An arginine on a target helix, met by glutamates and aromatic rings from both antibody chains, was the landmark of this site on a DUF2383 domain-containing protein from Clostridia. All structures and outcomes described here were model predictions, and none was tested by experiment.

Target: MNADVEFLNYVYQNSQMGIDTLEQLLEITEDEKLQTYLEKQIEGYRKFHNEARDILNRSGYDEKGLGTFEKIRTYLMVNLQTMADDSTSHIAKMLIQGSSMGITEAVKKLHQYENDVEKDIKKLMERLQEFEEENVEKLKEFL

Starting antibody Fv, numbered sequentially along each chain: VH: QVQLQESGPGLVKPSQTLSLTCSFSGFSLSTSWVDVGWIRQPSGKGLEWLAYIDYEGETAYNPSLKSRLTISKDTSKNQVSLKITSVTAADTAVYFCARVFDFEFLYWGQGTLVTVSS VL: DIQMTQSTSSLSASVGDRVTITCRASQRILSYLAWYQQKPGKAVKLLIYYASSLESGVPSRFSGSGSGTDYTLTISSLQQEDFATYFCQQAFEAPLTFGQGTKLEIK

Predicted starting complex, target first:
């Protein structure tokens, strides 16, 4: 697999999952401070999503597998809509866990491929990692 | 940038096989990770998705037409083809090919009219 | 299969008007919704992807919104070149399906 495509697909899919998750949580939570923060973070993820999509399209690449991600999206919809504990603290905990997993995977890809990936694409991944790290720190305020 | 052009027979008799070709410029199917799909539009009506073929060669078809459809690609000619068997007047439409990205139709050809008539 | 419904088949409007076109999905589609513009003799053009993201090169007067099952395309100040037919399409799952279209006409 091309390292550029690995990074771009990760940024695209991670940001898409971020948007999908946060939009569902906006429908669940009634905490106005959390809603405001999630709306801001959705905008942040959308910028990464659009940037990765633009580079993939200009380079003649596609995201990995057209049908694979639709099943993941359906699974998320069901799990978020049936969540039993919708408290601000529980939502923040869940989001911190998800972002931490994303950070770990980003760092792992950077170590594995950093010498094989185009410089601007590497920087895009690094910016996403930093965004997720800041998100984890900010979400601690909601615990 | 990417440009797509459809070509087809114009006129086809009922019960025959309709063959369409989508030709590409601005990229190569042999070196690109590009998905391609086909959409049709009967006169004065809406758009109907027919099929796509992904960059790995995997295909998907509209279930309502699946038994009559075959999509394929020829990377040496930089072309994608669609065949529709056993055509009827209901298959009269403008046929479009388009680049697919994440189930979206990013760039479309101008379309080619196919009329099914005796 | 996911059915897409555009309840209005045609709209009349004047240059400078704010125009809103609606689209409803038969199930939730998680904002996987695209908008297209079709003019006679021209290739169909993608305007909006992922419900609200503006495709590169599309004028900023176009915007998309909505969630769940209900989605909207807005043209904030209609221009002469915007008279066309607009289609929504769900990008959530195959089979990929389109709304029937909304024709935007002058006056």
């Amino acid at each position: 697999m091309n390292a550029d495509v690995e990074f771009l697909n990760y940024v695209y899919q991670n940001s898409q999952m971020g948007i999908d998750t946060l939009e569902q949580l906006l429908e669940i939570t009634e905490d106005e401070k959390l809603q405001t923060y999630l709306e801001k973070q959705i905008e942040g993820y959308r910028k990464f999503h659009n940037e990765a999509r633009d580079i993939l399209n200009r380079s003649g690449y596609d995201e990995k597998g057209l049908g694979t991600f639709e099943k993941i999206r359906t699974y998320l919809m069901v799990n978020l809509q049936t969540m039993a504990d919708d408290s601000t603290s529980h939502i923040a905990k869940m989001l911190i866990q998800g972002s931490s997993m994303g950070i770990t995977e980003a760092v792992k890809k950077l170590h594995q491929y950093e010498n094989d990936v185009e410089k601007d694409i590497k920087k895009l991944m690094e910016r996403l990692q930093e965004f997720e790290e800041e998100n984890v720190e900010k979400l601690k305020e909601f615990l | 940038q990417v440009q797509l052009q459809e070509s087809g027979p114009g006129l086809v008799k009922p019960s025959q096989t309709l063959s369409l070709t989508c030709s590409f410029s601005g990229f190569s199917l042999s070196t690109s990770w590009v998905d391609v799909g086909w959409i049709r539009q009967p006169s004065g009506k809406g758009l109907e998705w027919l099929a796509y073929i992904d960059y790995e060669g995997e295909t998907a078809y509209n279930p309502s037409l699946k038994s009559r459809l075959t999509i394929s690609k020829d990377t040496s000619k930089n072309q994608v083809s669609l065949k529709i068997t056993s055509v009827t007047a209901a298959d009269t439409a403008v046929y479009f090919c388009a680049r697919v990205f994440d189930f979206e139709f990013l760039y479309w050809g101008q379309g080619t009219l196919v009329t099914v008539s005796s | 299969d996911i059915q897409m419904t555009q309840s209005t088949s045609s709209l009349s409007a004047s240059v400078g008007d704010r125009v809103t076109i609606t689209c409803r999905a038969s199930q939730r589609i998680l904002s996987y919704l695209a908008w297209y513009q079709q003019k006679p003799g021209k290739a169909v053009k993608l305007l909006i992807y992922y419900a609200s993201s503006l495709e590169s090169g599309v004028p900023s007067r176009f915007s998309g919104s909505g969630s769940g099952t209900d989605y909207t395309l807005t043209i904030s100040s209609l221009q002469q070149e915007d008279f066309a037919t607009y289609f929504c399409q769900q990008a959530f799952e195959a089979p990929l399906t389109f709304g029937q279209g909304t024709k935007l006409e002058i006056k």

That arginine, target R53, paired with heavy E104 and light E55. The heavy chain also covered the target's G60 to K64 loop, while the light chain lay against its helices.

The first design, heavy S32->A in CDR-H1, left predicted affinity about the same. Serine and alanine alike only grazed target G60, so the hydroxyl seemed dispensable. Heavy F103 lost its contact with target E70, and the starting antibody remained the incumbent.

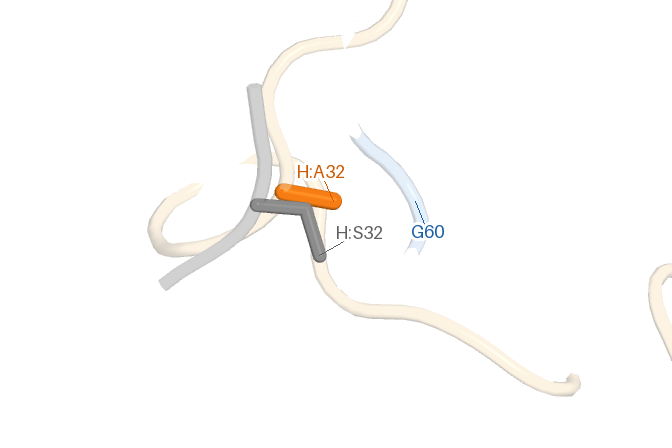
Heavy S32->A beside target G60, with the old side chain gray, the new one orange and target residues blue. Here and below, any dashes link polar atoms that lie close in one sampled model; the text goes by what most predictions agree on, which may be fewer bonds.

Heavy R99->W in CDR-H3 underperformed badly in silico. The arginine had hydrogen-bonded to the backbone of target N57 and Y61, which a rigid indole probably could not reproduce. The model found no reliable pose for this design.

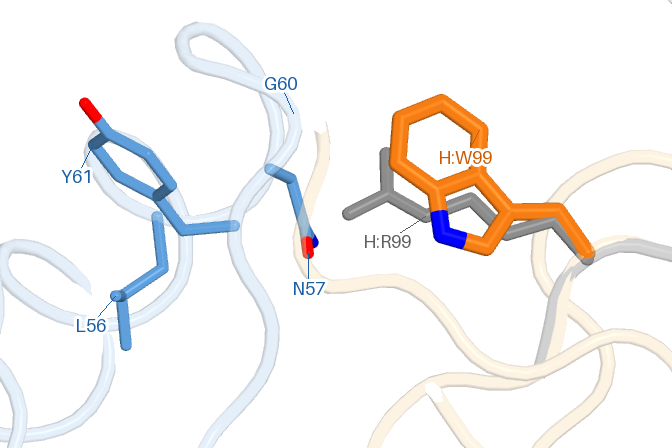
Heavy R99->W, laid onto the earlier pose, near target N57 and Y61.

With light Y32->F in CDR-L1, predicted affinity was lower. The tyrosine had rested against target Q16, D20 and R73 and hydrogen-bonded to Q16 and D20. The new pose was uncertain, but since only the hydroxyl was removed, those bonds likely mattered.

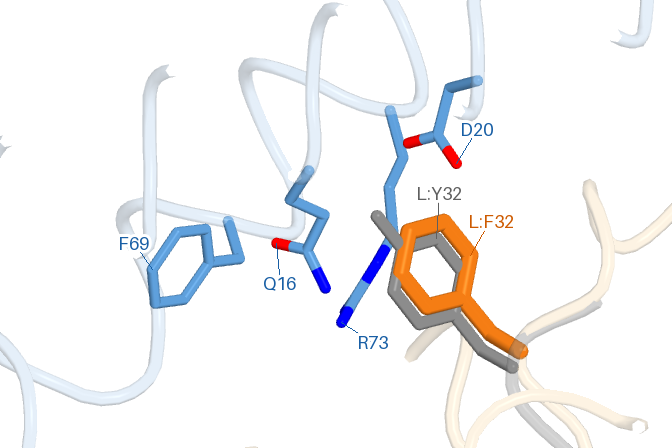
Light Y32->F among target Q16, D20, F69 and R73.

Light Y32->W was computed to be strongly unfavorable, and the complex could not be placed with confidence. Tryptophan also lacked the hydroxyl, and its larger ring may have crowded target Q16, D20 and R73.

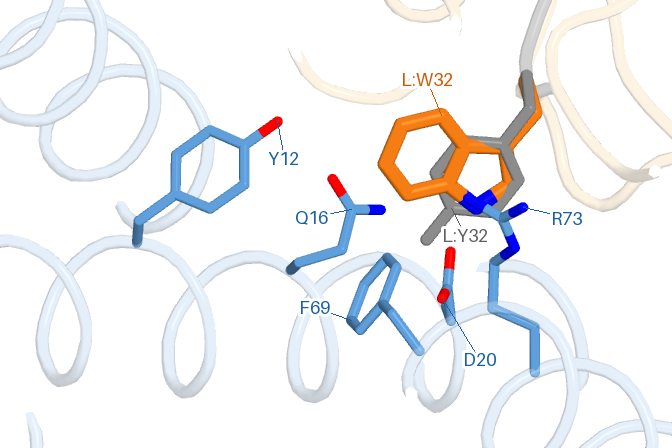
Light Y32->W among target Y12, Q16, D20 and R73.

The modelled interaction got much weaker with heavy F101->Q in CDR-H3. The phenyl ring had nestled among target Y12, R53, L56, N57, D62 and E63. No dependable pose emerged with glutamine, whose flexible, polar side chain presumably filled that space poorly.

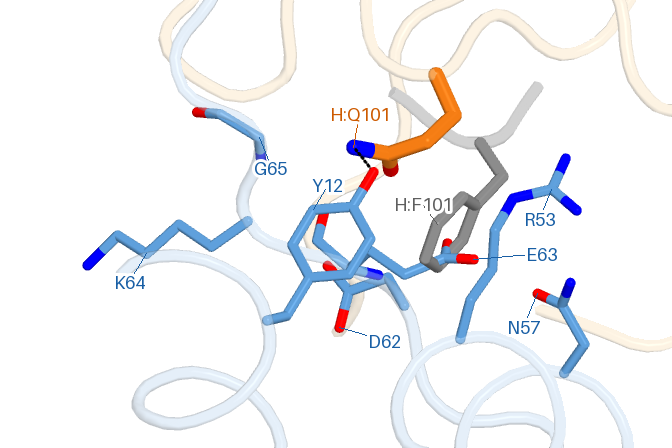
Heavy F101->Q with target Y12, R53, N57, D62 and E63.

Heavy L106->E, also in CDR-H3, made the antibody far less likely to bind, by the model. Leucine had leaned on target N57. The new geometry was unresolved, but partly burying a charge in place of a nonpolar contact could have been costly.

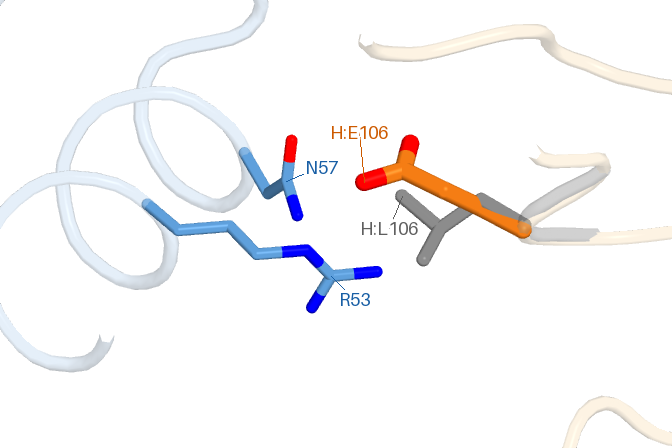
Heavy L106->E, overlaid on the earlier pose, beside target R53 and N57.

Light E93->R in CDR-L3 sharply lowered predicted affinity. Glutamate had only brushed target E70, and a positive charge might have seemed a better neighbor, yet no convincing pose resulted. The contacts did not explain this loss.

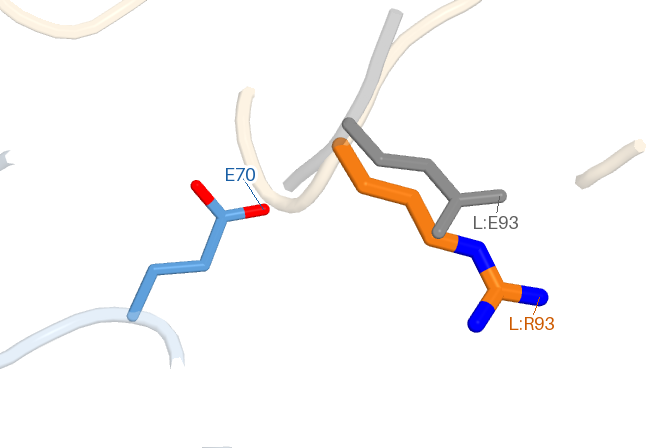
Light E93->R next to target E70.

The next design combined heavy S32->L and W33->Y with light L30->S and E93->N, and underperformed severely in silico. Light L30 had packed against target Q24, R73 and M77, and heavy W33 against Y61; the other positions had made only glancing contact. Shrinking the leucine may have cost packing, but without a trustworthy pose or separate tests, no replacement could be singled out.

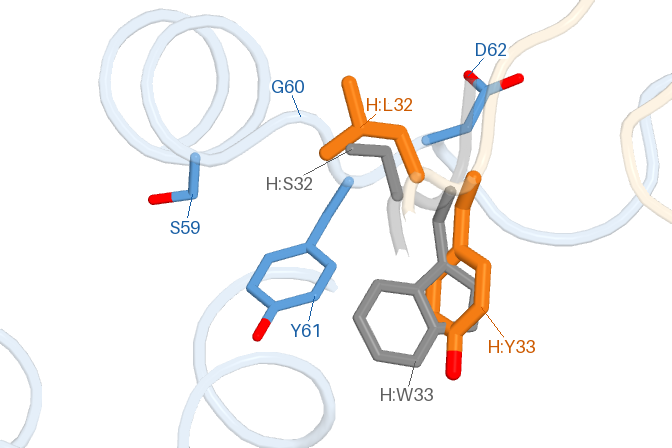
Heavy W33->Y and S32->L along target S59, G60, Y61 and D62.

Light Y50->T in CDR-L2 was computed to be highly unfavorable. The tyrosine had lain against target I19 and H49, with a hydrogen bond to D20 and a backbone-mediated one to R46. Threonine was probably too short to span these residues, and the model settled on no clear pose.

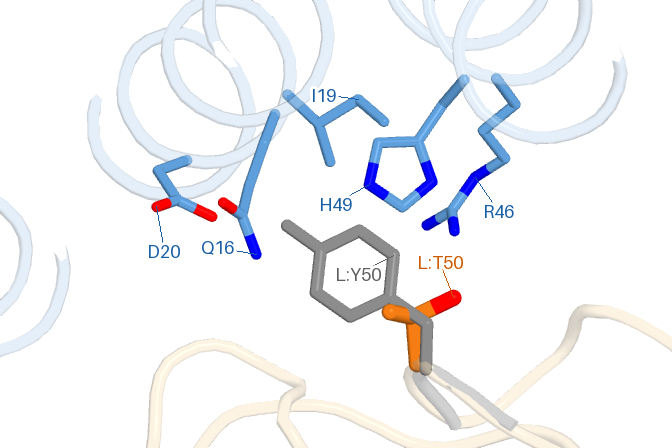
Light Y50->T facing target I19, D20, R46 and H49.

Heavy W33->N in CDR-H1 outperformed the starting antibody in silico and became the incumbent. Asparagine kept the backbone-to-backbone hydrogen bonds with target G60 and D62 and the packing against Y61, so these did not require an indole. Light Y50 gained contact with target Q16, but the local contacts offered no clear reason for the improvement.

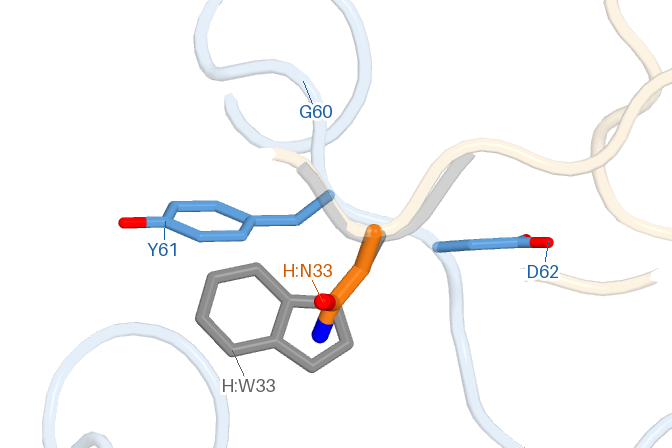
Heavy W33->N against target G60, Y61 and D62.

Heavy S32->A, V34->I and D35->T, together with light A51->L, made the modelled interaction much stronger, and all were carried forward in the new incumbent. Heavy D35 had put a negative charge near target D62, whereas threonine hydrogen-bonded to it. Heavy A32 and I34 kept contact with target G60, light L51 made no steady contact, and light Y50 gained a hydrogen bond to the backbone of target Q16. Relief of charge repulsion was a plausible cause, though this design did not isolate it.

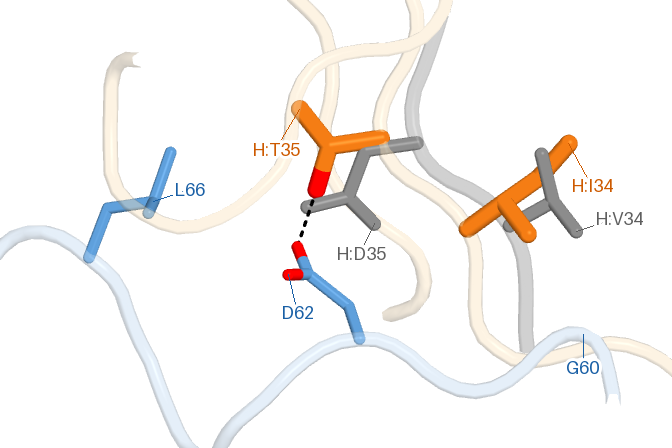
Heavy D35->T and V34->I near target G60, D62 and L66.

Predicted affinity fell below the incumbent's with heavy T35->S and F103->S plus light Y49->F and A91->L. Heavy S35 still bonded to target D62, but heavy S103 gave up most of the ring's packing against L66 and E70. Light F49, in the framework, stayed against target R53 without the hydrogen bond to N50, and light L91 lost a backbone bond to R73. Heavy D102 also exchanged its bond to target Q16 for a backbone bond to D62. Any of these changes could have contributed.

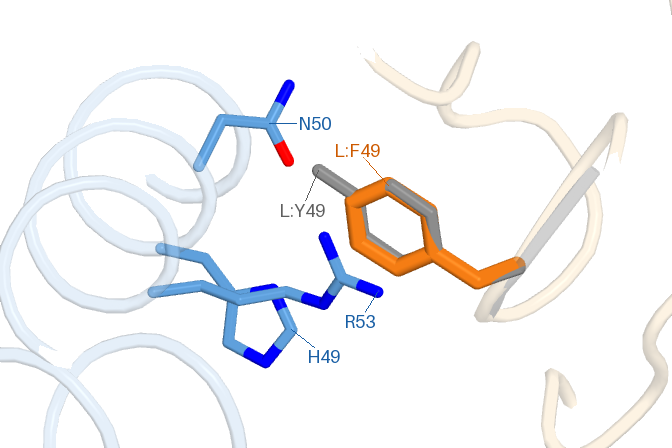
Light Y49->F beside target H49, N50 and R53.

Light A94->L in CDR-L3 was computed to be roughly neutral and was not kept. Alanine had made a backbone hydrogen bond to target E70, while leucine had no lasting contact, suggesting that the bond contributed little.

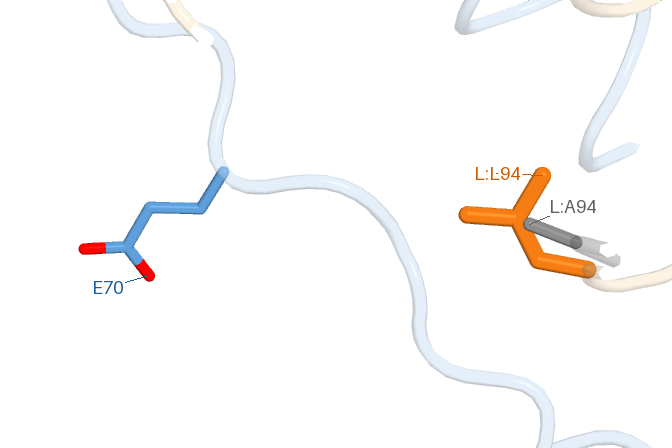
Light A94->L near target E70.

A design with heavy T35->H, F101->D and D102->R and light L30->F was much less likely to bind, by the model. Heavy D101 abandoned the ring's broad packing and brought a negative charge close to target D62. Heavy R102 formed a salt bridge with D62, but lost the hydrogen bonds to target Y12 and Q16 and approached the positive R53. Heavy H35 and light F30 still touched the target, while heavy R99 lost its bond to target Y61. Removing the ring probably hurt, as glutamine there had suggested, although its share was unknown.

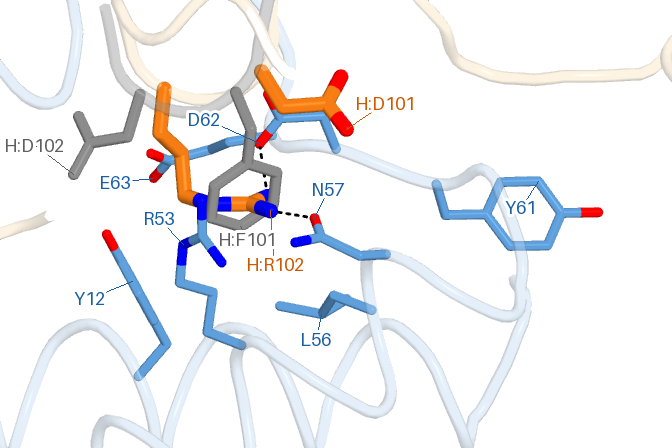
Heavy D102->R and F101->D among target Y12, R53, N57 and D62.

Heavy T31->V and E104->Y with light R28->F and A94->K greatly weakened the modelled interaction. These replacements removed the salt bridges from heavy E104 to target R53 and from light R28 to target E27. Heavy T31 had lacked steady contact, and light A94 had bonded to target E70 through the backbone. Lost charge pairing was a reasonable guess, but no credible pose was available to support it.

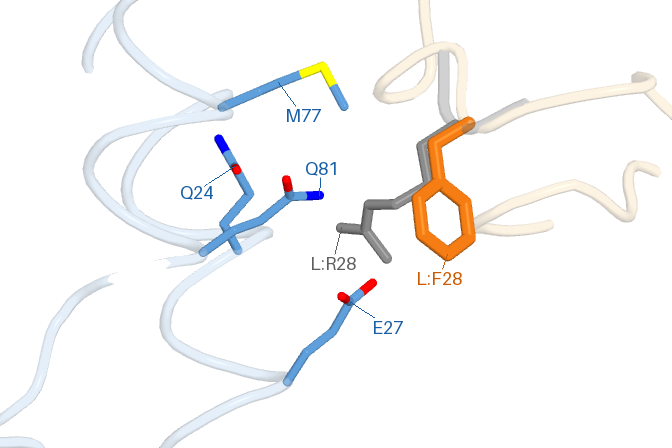
Light R28->F, superimposed on the earlier pose, near target Q24, E27, M77 and Q81.

Heavy T35->V performed about as well as the incumbent in silico and was not adopted. Valine, similar in shape to threonine, packed against target D62 without hydrogen-bonding to it. The hydroxyl thus appeared optional, consistent with the idea that shedding aspartate's charge had mattered more.

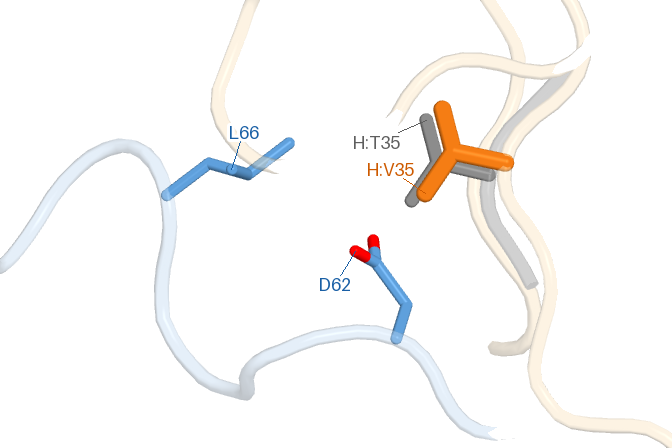
Heavy T35->V beside target D62 and L66.

The best design overall carried heavy S32->A, W33->N, V34->I and D35->T and light A51->L. Its interface was confidently modelled, and its predicted affinity was far higher than the starting antibody's.

Final design: VH: QVQLQESGPGLVKPSQTLSLTCSFSGFSLSTANITVGWIRQPSGKGLEWLAYIDYEGETAYNPSLKSRLTISKDTSKNQVSLKITSVTAADTAVYFCARVFDFEFLYWGQGTLVTVSS VL: DIQMTQSTSSLSASVGDRVTITCRASQRILSYLAWYQQKPGKAVKLLIYYLSSLESGVPSRFSGSGSGTDYTLTISSLQQEDFATYFCQQAFEAPLTFGQGTKLEIK

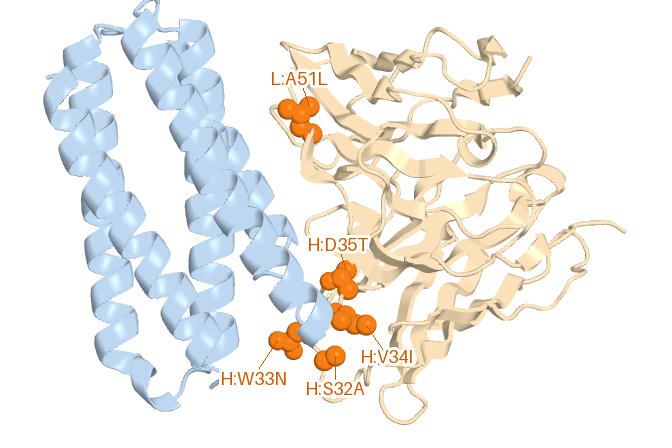
The final complex, with the target pale blue, the binder pale orange and side chains that differ from the start as orange spheres.

Against this target, the predictions favored an aromatic ring at heavy 101, arginine at heavy 99 to reach the target backbone, and nonpolar leucine at heavy 106. On the light chain they favored tyrosines at 32 and 50, combining packing with hydrogen bonds around target Q16 and D20. Along the target loop, the preferred arrangement was backbone pairing through asparagine at heavy 33, with a small, uncharged, branched side chain at heavy 35. Keeping heavy F103 and the salt bridges to target R53 and E27 looked prudent, though that evidence came only from combined replacements. The changes to avoid, by the model, were acidic side chains at heavy 35 or 101 beside target D62, glutamate at heavy 106, arginine at light 93, and any loss of the central aromatic contacts.